Binder design notes: a helical minibinder against a VOC domain-containing protein

The target is a VOC domain-containing protein from Pseudomonadota; the VOC (vicinal oxygen chelate) superfamily includes many metal-dependent enzymes. The sequence shown may be one domain of a longer protein.

Target sequence: MADAFFKRTTFLVANAEESAKFYMHVFGMTKWYDNKVPVHPQFPPAAPPWAPCHLILLQAEDPLIGMLGLMQYIDLPYDAGIKKGRTKVQLGDPLLVWETKNIKGVYDRALEIGGATIVAPPTDWDVPSHDGKGKILLRTMSMFDPNGIYLEINEKR

The site combines strand residues (T10, W32, Y33, N35, K36, V37, P38, W50, P52, C53, L55, L57, M71) with loop residues (R8, H40, F43, P44, P49, I74, D75). Much of it is aromatic or greasy, with prolines throughout, while R8, K36 and D75 add charge and N35 adds polarity.

The binder is a 93-residue minibinder.

Starting design: SAETERIVQEAVDFVQEVNADFEATGDYADARERLKTYFREKGLTAQQVNDVMFRLSLLGNADMLDIIYDLFATGEVEFGSDGLSFEDIFFPF

Predicted starting complex, target first:
Amino acid sequence: MADAFFKRTTFLVANAEESAKFYMHVFGMTKWYDNKVPVHPQFPPAAPPWAPCHLILLQAEDPLIGMLGLMQYIDLPYDAGIKKGRTKVQLGDPLLVWETKNIKGVYDRALEIGGATIVAPPTDWDVPSHDGKGKILLRTMSMFDPNGIYLEINEKR
Amino acid sequence: SAETERIVQEAVDFVQEVNADFEATGDYADARERLKTYFREKGLTAQQVNDVMFRLSLLGNADMLDIIYDLFATGEVEFGSDGLSFEDIFFPF
């Protein structure tokens, strides 16, 4: 019997507001928390203690599904190691999978706002259904967000 | 607001005065008692306390932040009314 539930993934990002605008514009997410806070020394542990952060939490239509955290350490040196132009995932990467009924809209808004690296534009493909009785008709795109986080977006045709 | 800004900045200024005395004397118990008395008297909301602590974090006042956090976390000082809890501010979930 499970006695824990997965609530949210929080990413350390270069700029919380810019990342929030990306997810809000591209995916229609909304803020449910936006605050500038000192981070408790143990949660997560960061040096120095009480580092000033800008934390934005985003939700989709269902507040229990797909919540994202975007945490920016304000006074720590900005790490220029944000990987731009990524074309491949690597061990340990999160793979954020999205579903939409309007993949063209997602794609167009990603191009409009900029900052993402498109890996595959919307591409039609099919997979066998798990019950063997037919095919799942998909249209899929993929990209890395402005901080190098992999996003895969599917539309059922 | 202008009123919120004044309240928060006055608290930051007071805490910085306490910190300067603490750096000069090392008297932790005095610092803690002064901060407790001050915050009990002022009745700041949870968001206002967070705003004070955030500004102090930009100034590198870790010892003062430890004290302020502990005073509110233990309930020795209570927040002024705004409907928010300690967890709503410091453990966003």

In its modelled complex, helix 3 of the binder lays M53, F54, S57 and L58 along the target's K36–P38 stretch, W50, P52 and I74, while Q47 hydrogen-bonds to N35 and N50 to the backbone of K36. Helix 4 brings L65, D66 and Y69 to W50, with Y69 also reaching H40. The C-terminal tail adds backbone hydrogen bonds from I89 to Y33, from P92 to R8, and from F93 to K7 and R8.

All structures and outcomes here are computed, so each verdict is a predicted shift in binding that nobody has measured. Each candidate is compared with the template, the best design so far. One that comes out ahead becomes the next template; otherwise the template stays.

Candidate 1 carries N50→Y + F93→Y, on helix 3 and at the tail's end. It comes out behind in the prediction. N50's side chain hydrogen-bonds to the backbone of the target's K36; Y50 rests on V37 instead. Y93 still lies against K7 and keeps its backbone bond to R8, but not the one to K7. Losing these polar links probably costs more than the added aromatic surface returns, though the pair cannot be separated.

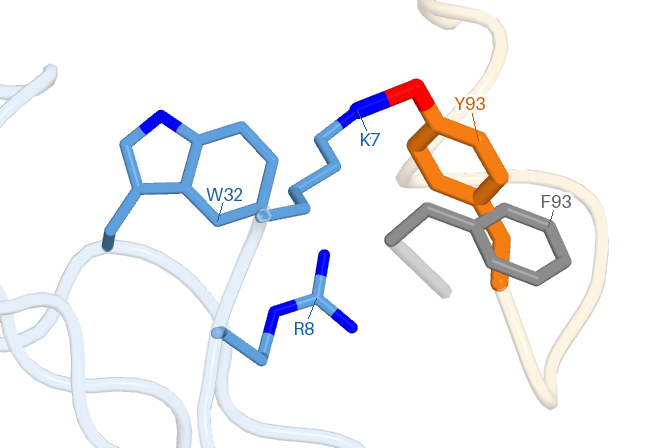
F93→Y in close-up, with the old side chain in gray, the new one in orange and the target's K7, R8 and W32 in blue. In every panel, a dashed line is a polar contact in that particular model; the text counts only contacts that most of the models share.

Candidate 2 carries F54→M + L58→A, both on helix 3. The predicted effect is negative. F54 lies across the target's K36, V37, P52 and I74; M54 trades I74 for P38. L58 rests on P52, and A58 has no lasting contact. S57 swaps its packing against P52 for a hydrogen bond to the backbone of W50. The likely reason is lost greasy surface, since alanine is much smaller than leucine.

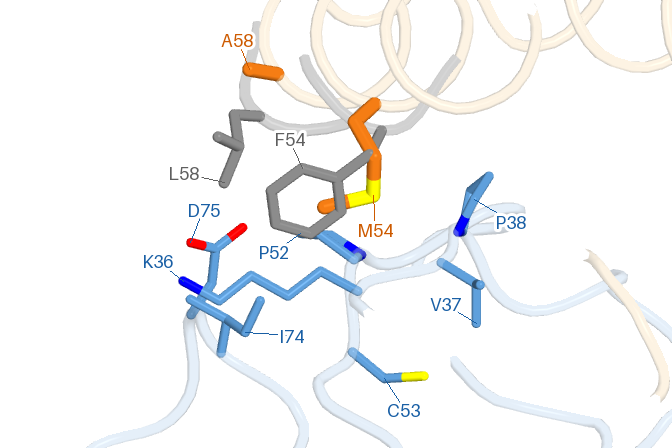
F54→M and L58→A beside the target's K36, V37, P38, P52, C53, I74 and D75.

Candidate 3 carries F54→L + S57→R, again on helix 3. It is predicted to destabilize the complex by a large margin. The model no longer settles on a placement, so there are no new contacts to read. In the template, F54 covers K36, V37, P52 and I74, and small S57 sits on P52. A long, charged arginine is probably a poor match for that proline surface, but leucine may share the blame.

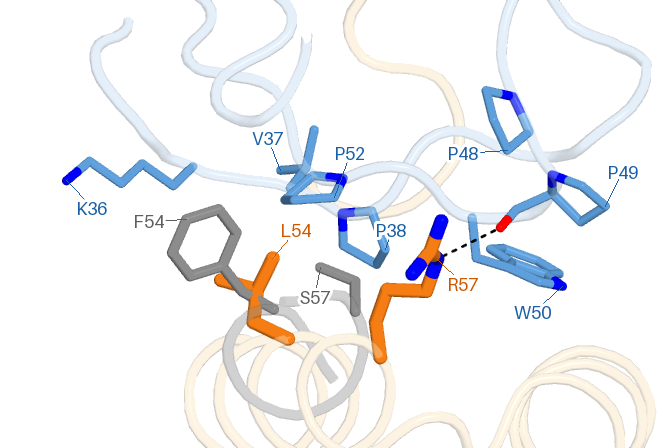
F54→L and S57→R beside the target's K36, V37, P38, P48, P49, W50 and P52.

Candidate 4 carries A62→P + D66→T, both on helix 4. The prediction finds essentially no change, and the template stays. A62 only grazes the target's W50, and P62 only grazes P49 and W50. T66 keeps the hydrogen bond to W50 that D66 makes, which may be why the swap is tolerated: threonine is also polar. At the tail, F93 loses its backbone bond to K7.

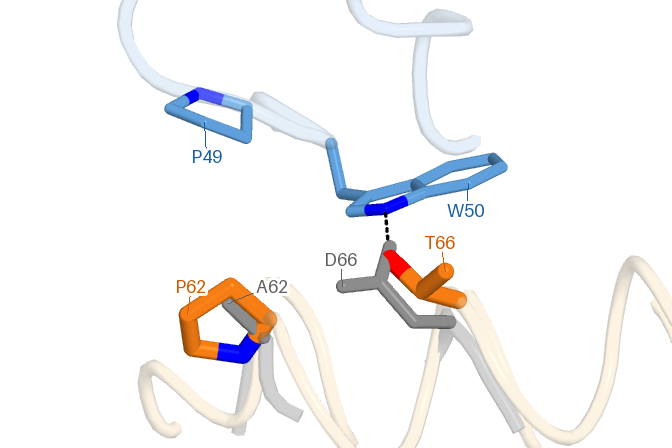
D66→T and A62→P beside the target's P49 and W50.

Candidate 5 carries Y69→Q + I89→L + F93→Y, one on helix 4 and two in the tail. It comes out behind. Q69 still touches the target's H40 and W50, and L89 keeps its backbone bond to Y33. Y93 lies against K7 and W32 but gives up its backbone bonds to K7 and R8, and M53 loses P38. Glutamine also replaces an aromatic ring with a polar chain, a plausible further cost beside W50.

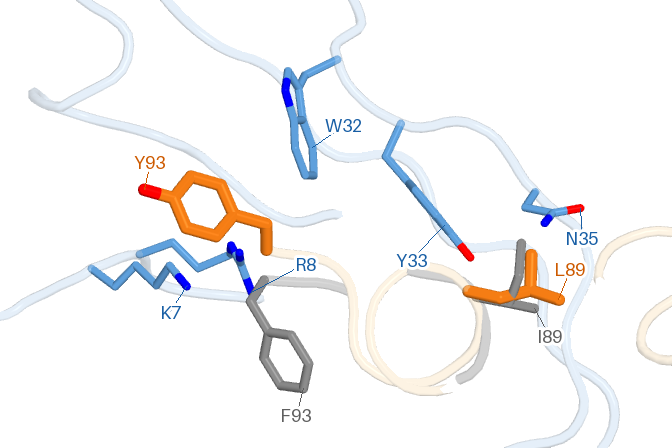
F93→Y and I89→L beside the target's K7, R8, W32, Y33 and N35.

Candidate 6 carries A62→P + Y69→W, both on helix 4. The predicted effect is about neutral, so nothing is carried forward. W69 rests on the target's H40 and W50, just as Y69 does, and P62 again sits at the edge of P49 and W50. One large aromatic replacing another probably preserves the character of this contact.

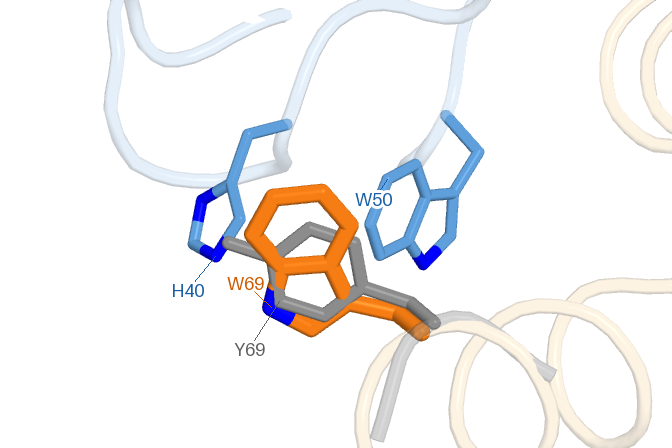
Y69→W beside the target's H40 and W50.

Candidate 7 carries D51→N + S57→N + F93→M, two on helix 3 and one at the tail's end. The predicted effect is strongly negative, and the model finds no dependable placement. In the template, D51 merely grazes the target's N35, S57 sits on P52, and F93 lies against K7 with backbone bonds to K7 and R8. Asparagine is bulkier than serine and may crowd P52, but the contacts cannot show which substitution does the damage.

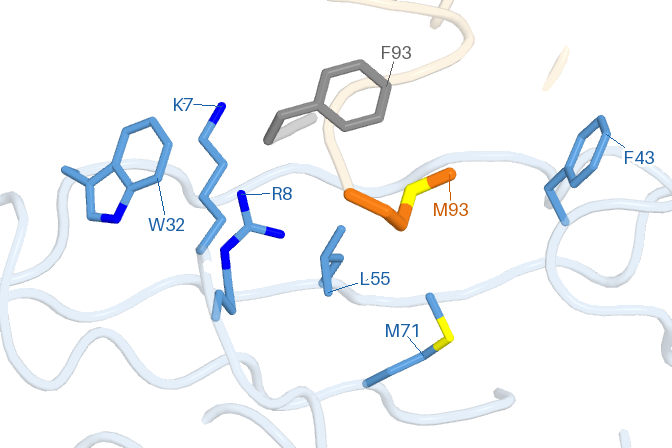
F93→M, with the variant laid onto the earlier design's pose, near the target's K7, R8, W32, F43, L55 and M71.

Candidate 8 carries N50→F + F54→Y + L58→F, all on helix 3. It is predicted to destabilize the complex. F50 loses the side-chain hydrogen bond to the backbone of the target's K36 and only skims N35. Y54 holds K36, V37 and P52 but drops I74, while F58 spreads over P52, I74 and D75. Phenylalanine cannot replace asparagine's hydrogen bond, which probably contributes to the loss despite the wider reach at 58.

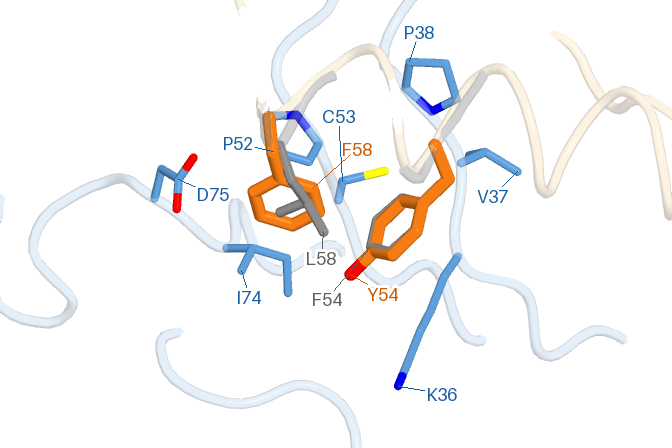
F54→Y and L58→F beside the target's K36, V37, P38, P52, C53, I74 and D75.

Candidate 9 carries S57→Y + A62→V, on helices 3 and 4. It falls behind the template. Y57 gains ground, lying against the target's W50, A51 and P52, while V62 just reaches P49. N50 also touches V37, and D88 adds a backbone bond to Y33. In exchange, F54 loses K36 and V37, and L58 loses P52. The likeliest reading is that a bulky tyrosine at 57 disturbs its neighbors.

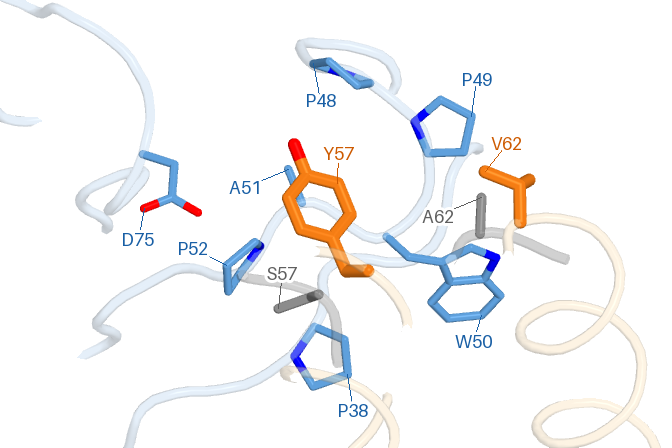
S57→Y and A62→V beside the target's P38, P48, P49, W50, A51, P52 and D75.

Candidate 10 carries F54→I + Y69→F, on helices 3 and 4. The prediction is unfavorable. I54 touches the target's K36, V37, P38 and P52 but not I74; F69 stays on H40 and W50. S57 leaves P52, and the backbone bonds from I89 to Y33 and P92 to R8 disappear, though D88 now bonds to Y33, F90 meets W50 and P92 meets V37. Isoleucine lacks phenylalanine's flat ring, which may matter here, but the tail changes too.

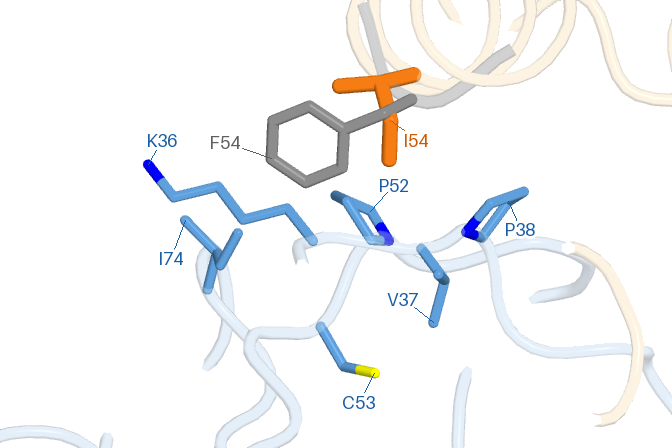
F54→I beside the target's K36, V37, P38, P52, C53 and I74.

Candidate 11 carries F54→G + L58→N, both on helix 3. It comes out far behind, with no reliable placement on the target. The template's F54 covers K36, V37, P52 and I74, and its L58 rests on P52. Glycine has no side chain to cover anything and asparagine is polar, so a loss of greasy contact is the probable cause.

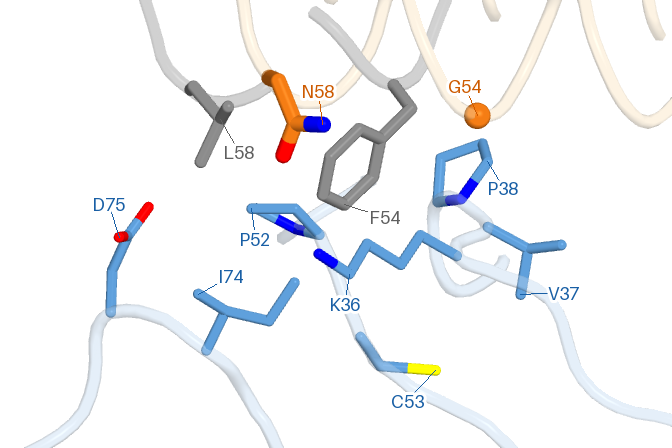
F54→G and L58→N beside the target's K36, V37, P38, P52, C53, I74 and D75.

Candidate 12 carries Y69→W + F91→L + F93→V, one on helix 4 and two in the tail. It comes out ahead in the prediction and becomes the new template. W69 stays on the target's H40 and W50. F91 only brushes F43, whereas L91 rests on Y33. V93 exchanges K7 and R8 for a backbone bond to T10 and packing against P44 and M71, while P92 leaves Y33. Smaller greasy side chains may suit the tail's surroundings better, though no variant isolates them from W69.

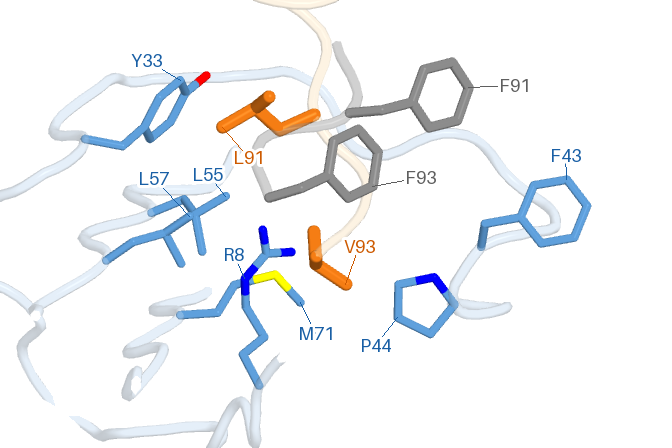
F93→V and F91→L, with the old binder laid onto the new pose, near the target's R8, Y33, F43, P44, L55, L57 and M71.

Candidate 13 carries F54→E + L65→I, on helices 3 and 4. It is predicted to destabilize the complex severely, and its placement is too uncertain to interpret. In the template, F54 lies over the target's K36, V37, P52 and I74, and L65 rests on W50. Glutamate might attract K36, but its charge probably sits badly against the greasy remainder. The part played by I65 is unknown.

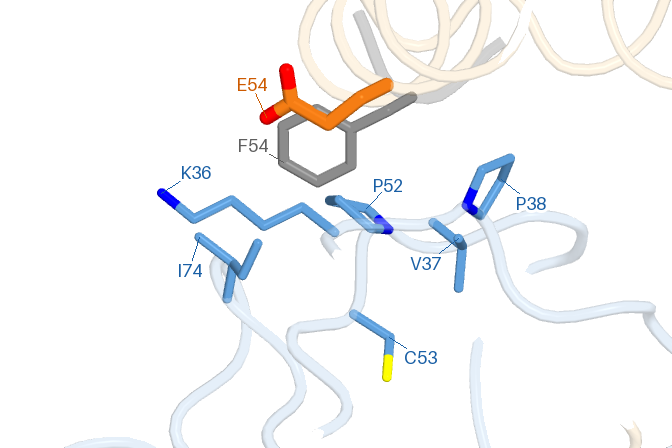
F54→E beside the target's K36, V37, P38, P52, C53 and I74.

Candidate 14 carries Q47→R + D66→P + D88→Q, on helix 3, helix 4 and the tail-side loop. The predicted effect is negative. R47 finds no stable partner where Q47 bonds to the target's N35. P66 rests on W50 but cannot make D66's side-chain hydrogen bond, a likely part of the cost. Q88 only skims Y33, as D88 does. N50 and the backbone of I89 gain bonds to N35, and F90 reaches V37, but M53 leaves W50.

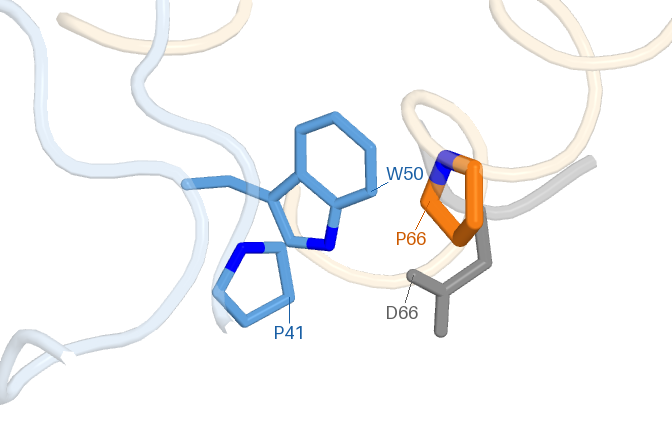
D66→P beside the target's P41 and W50.

Candidate 15 carries G60→K + L65→V, in the loop between helices 3 and 4 and on helix 4. The prediction favors it over the template, which it replaces. G60 touches nothing on the target, whereas K60 forms a salt bridge with D75. V65 keeps W50 and adds P38; D66 also rests on W50 and F90 on P38, while M53 leaves W50. Opposite charges meeting at D75 offer a plausible reason, but V65 may contribute as well.

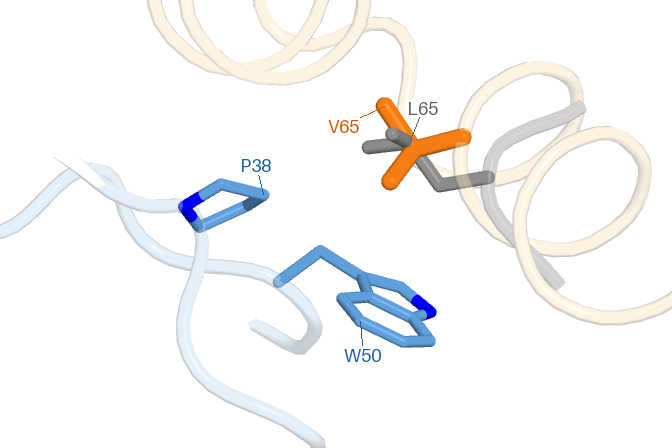
L65→V beside the target's P38 and W50.

Candidate 16 carries F79→A + L84→Q, both in loops. It is predicted to stabilize the complex relative to the template, and both substitutions are carried forward. Neither position touches the target before or after. The change seen at the interface is that A62 now rests on W50. That hardly accounts for the gain, so the contacts leave this result largely unexplained.

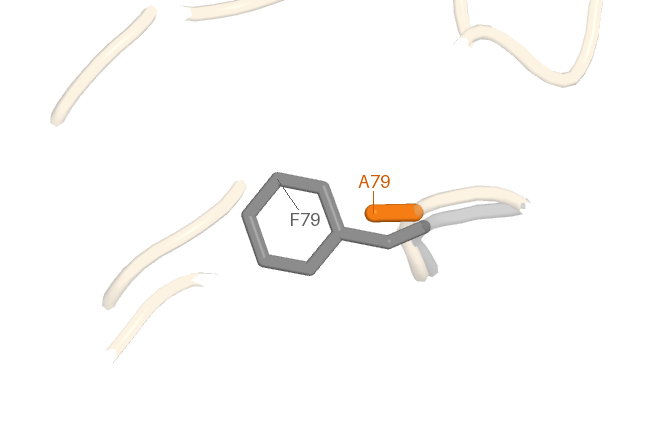
F79→A in close-up, with no target residue near enough to be drawn.

Candidate 17 carries I89→F + L91→F, both in the tail. It comes out far behind, and the binder shifts on the target. F89 loses the backbone bond to Y33 and only grazes K7 and Y33. L91 rests on W32 and Y33, but F91 moves to F43. Farther away, Q47 loses its bond to N35, and A62 loses P49 and W50. Two larger aromatic rings probably do not fit the tail's present path.

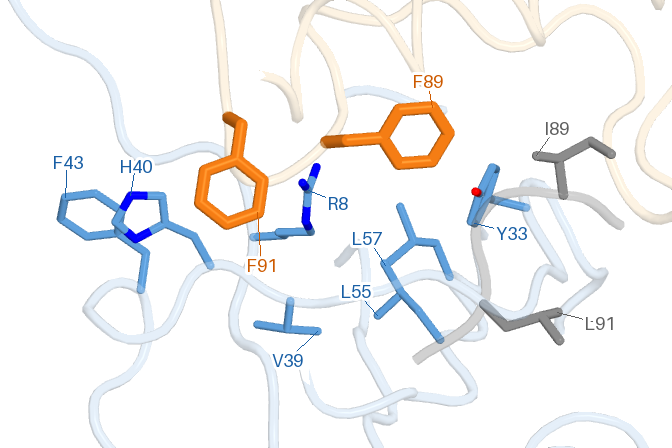
I89→F and L91→F, with the old binder laid onto the new pose, near the target's R8, Y33, V39, H40, F43, L55 and L57.

Candidate 18 carries F54→Q + D66→M, on helices 3 and 4. The prediction is heavily unfavorable, and the model gives no trustworthy placement. F54 covers the target's K36, V37, P52 and I74, while D66 both hydrogen-bonds to W50 and rests on it. Glutamine puts a polar group against a mostly greasy patch, and methionine cannot reproduce the aspartate's hydrogen bond; either loss, or both, could be responsible.

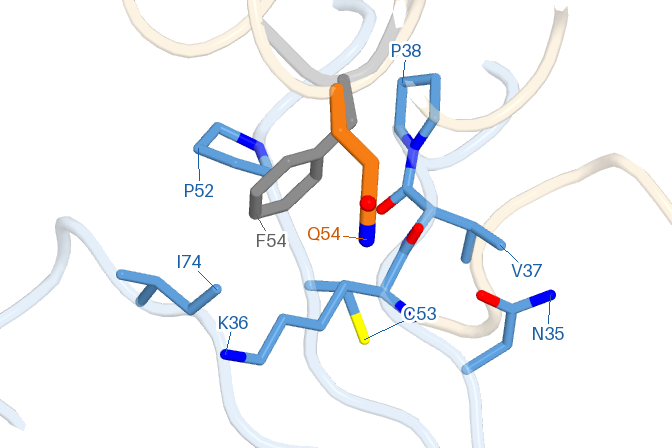
F54→Q, with the variant laid onto the earlier design's pose, near the target's N35, K36, V37, P38, P52, C53 and I74.

The best design overall is therefore candidate 16, which carries Y69→W, F91→L, F93→V, G60→K, L65→V, F79→A and L84→Q relative to the start. Its predicted improvement over the starting design is large, and its modelled interface is confident.

Final design: SAETERIVQEAVDFVQEVNADFEATGDYADARERLKTYFREKGLTAQQVNDVMFRLSLLKNADMVDIIWDLFATGEVEAGSDGQSFEDIFLPV

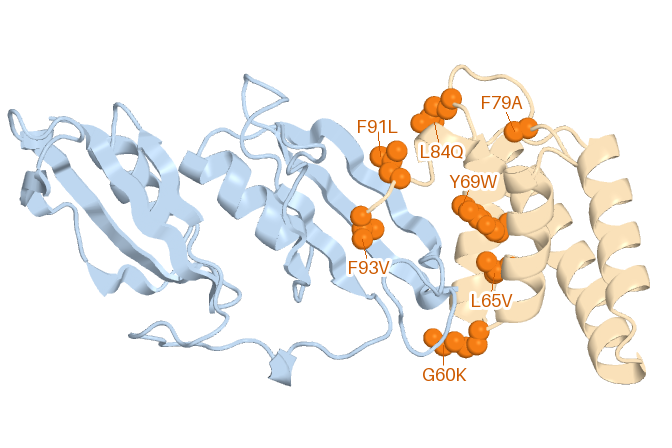
The whole final complex, with the target in pale blue, the binder in pale orange and the side chains that differ from the start as orange spheres.

What this target wants from a binder, as far as the predictions show, is a greasy helical face with a few well-placed polar contacts. Position 54 is the clearest case. The predictions favor phenylalanine over K36, V37, P52 and I74; every replacement tried, whether greasy, polar, charged or absent, falls behind, though always alongside another substitution. Next to it, they favor a small serine at 57 and leucine at 58, both against P52. Larger side chains at 57, and smaller, larger or polar ones at 58, appear only in losing combinations.

Around W50, the predictions favor a large aromatic at 69. Tryptophan is tolerated in one pairing and present in a winning one, while glutamine and phenylalanine appear in losing ones. Valine at 65 belongs to a winning pair. At 66, a side chain that can hydrogen-bond to W50 looks useful: threonine keeps the bond without a clear penalty, while proline and methionine occur in losing sets. Position 62 tolerates proline, but valine there accompanies a loss.

Polar contacts favor N50 for the backbone of K36, Q47 for N35 and, more tentatively, a lysine at 60 for D75. In the tail, the predictions favor isoleucine at 89, leucine at 91 and valine at 93, a set that keeps backbone hydrogen bonding to the target's strands; bulky aromatics at 89 and 91 together are best avoided. The gain from changing 79 and 84 is a reminder that positions away from the interface can matter for reasons the contacts do not reveal.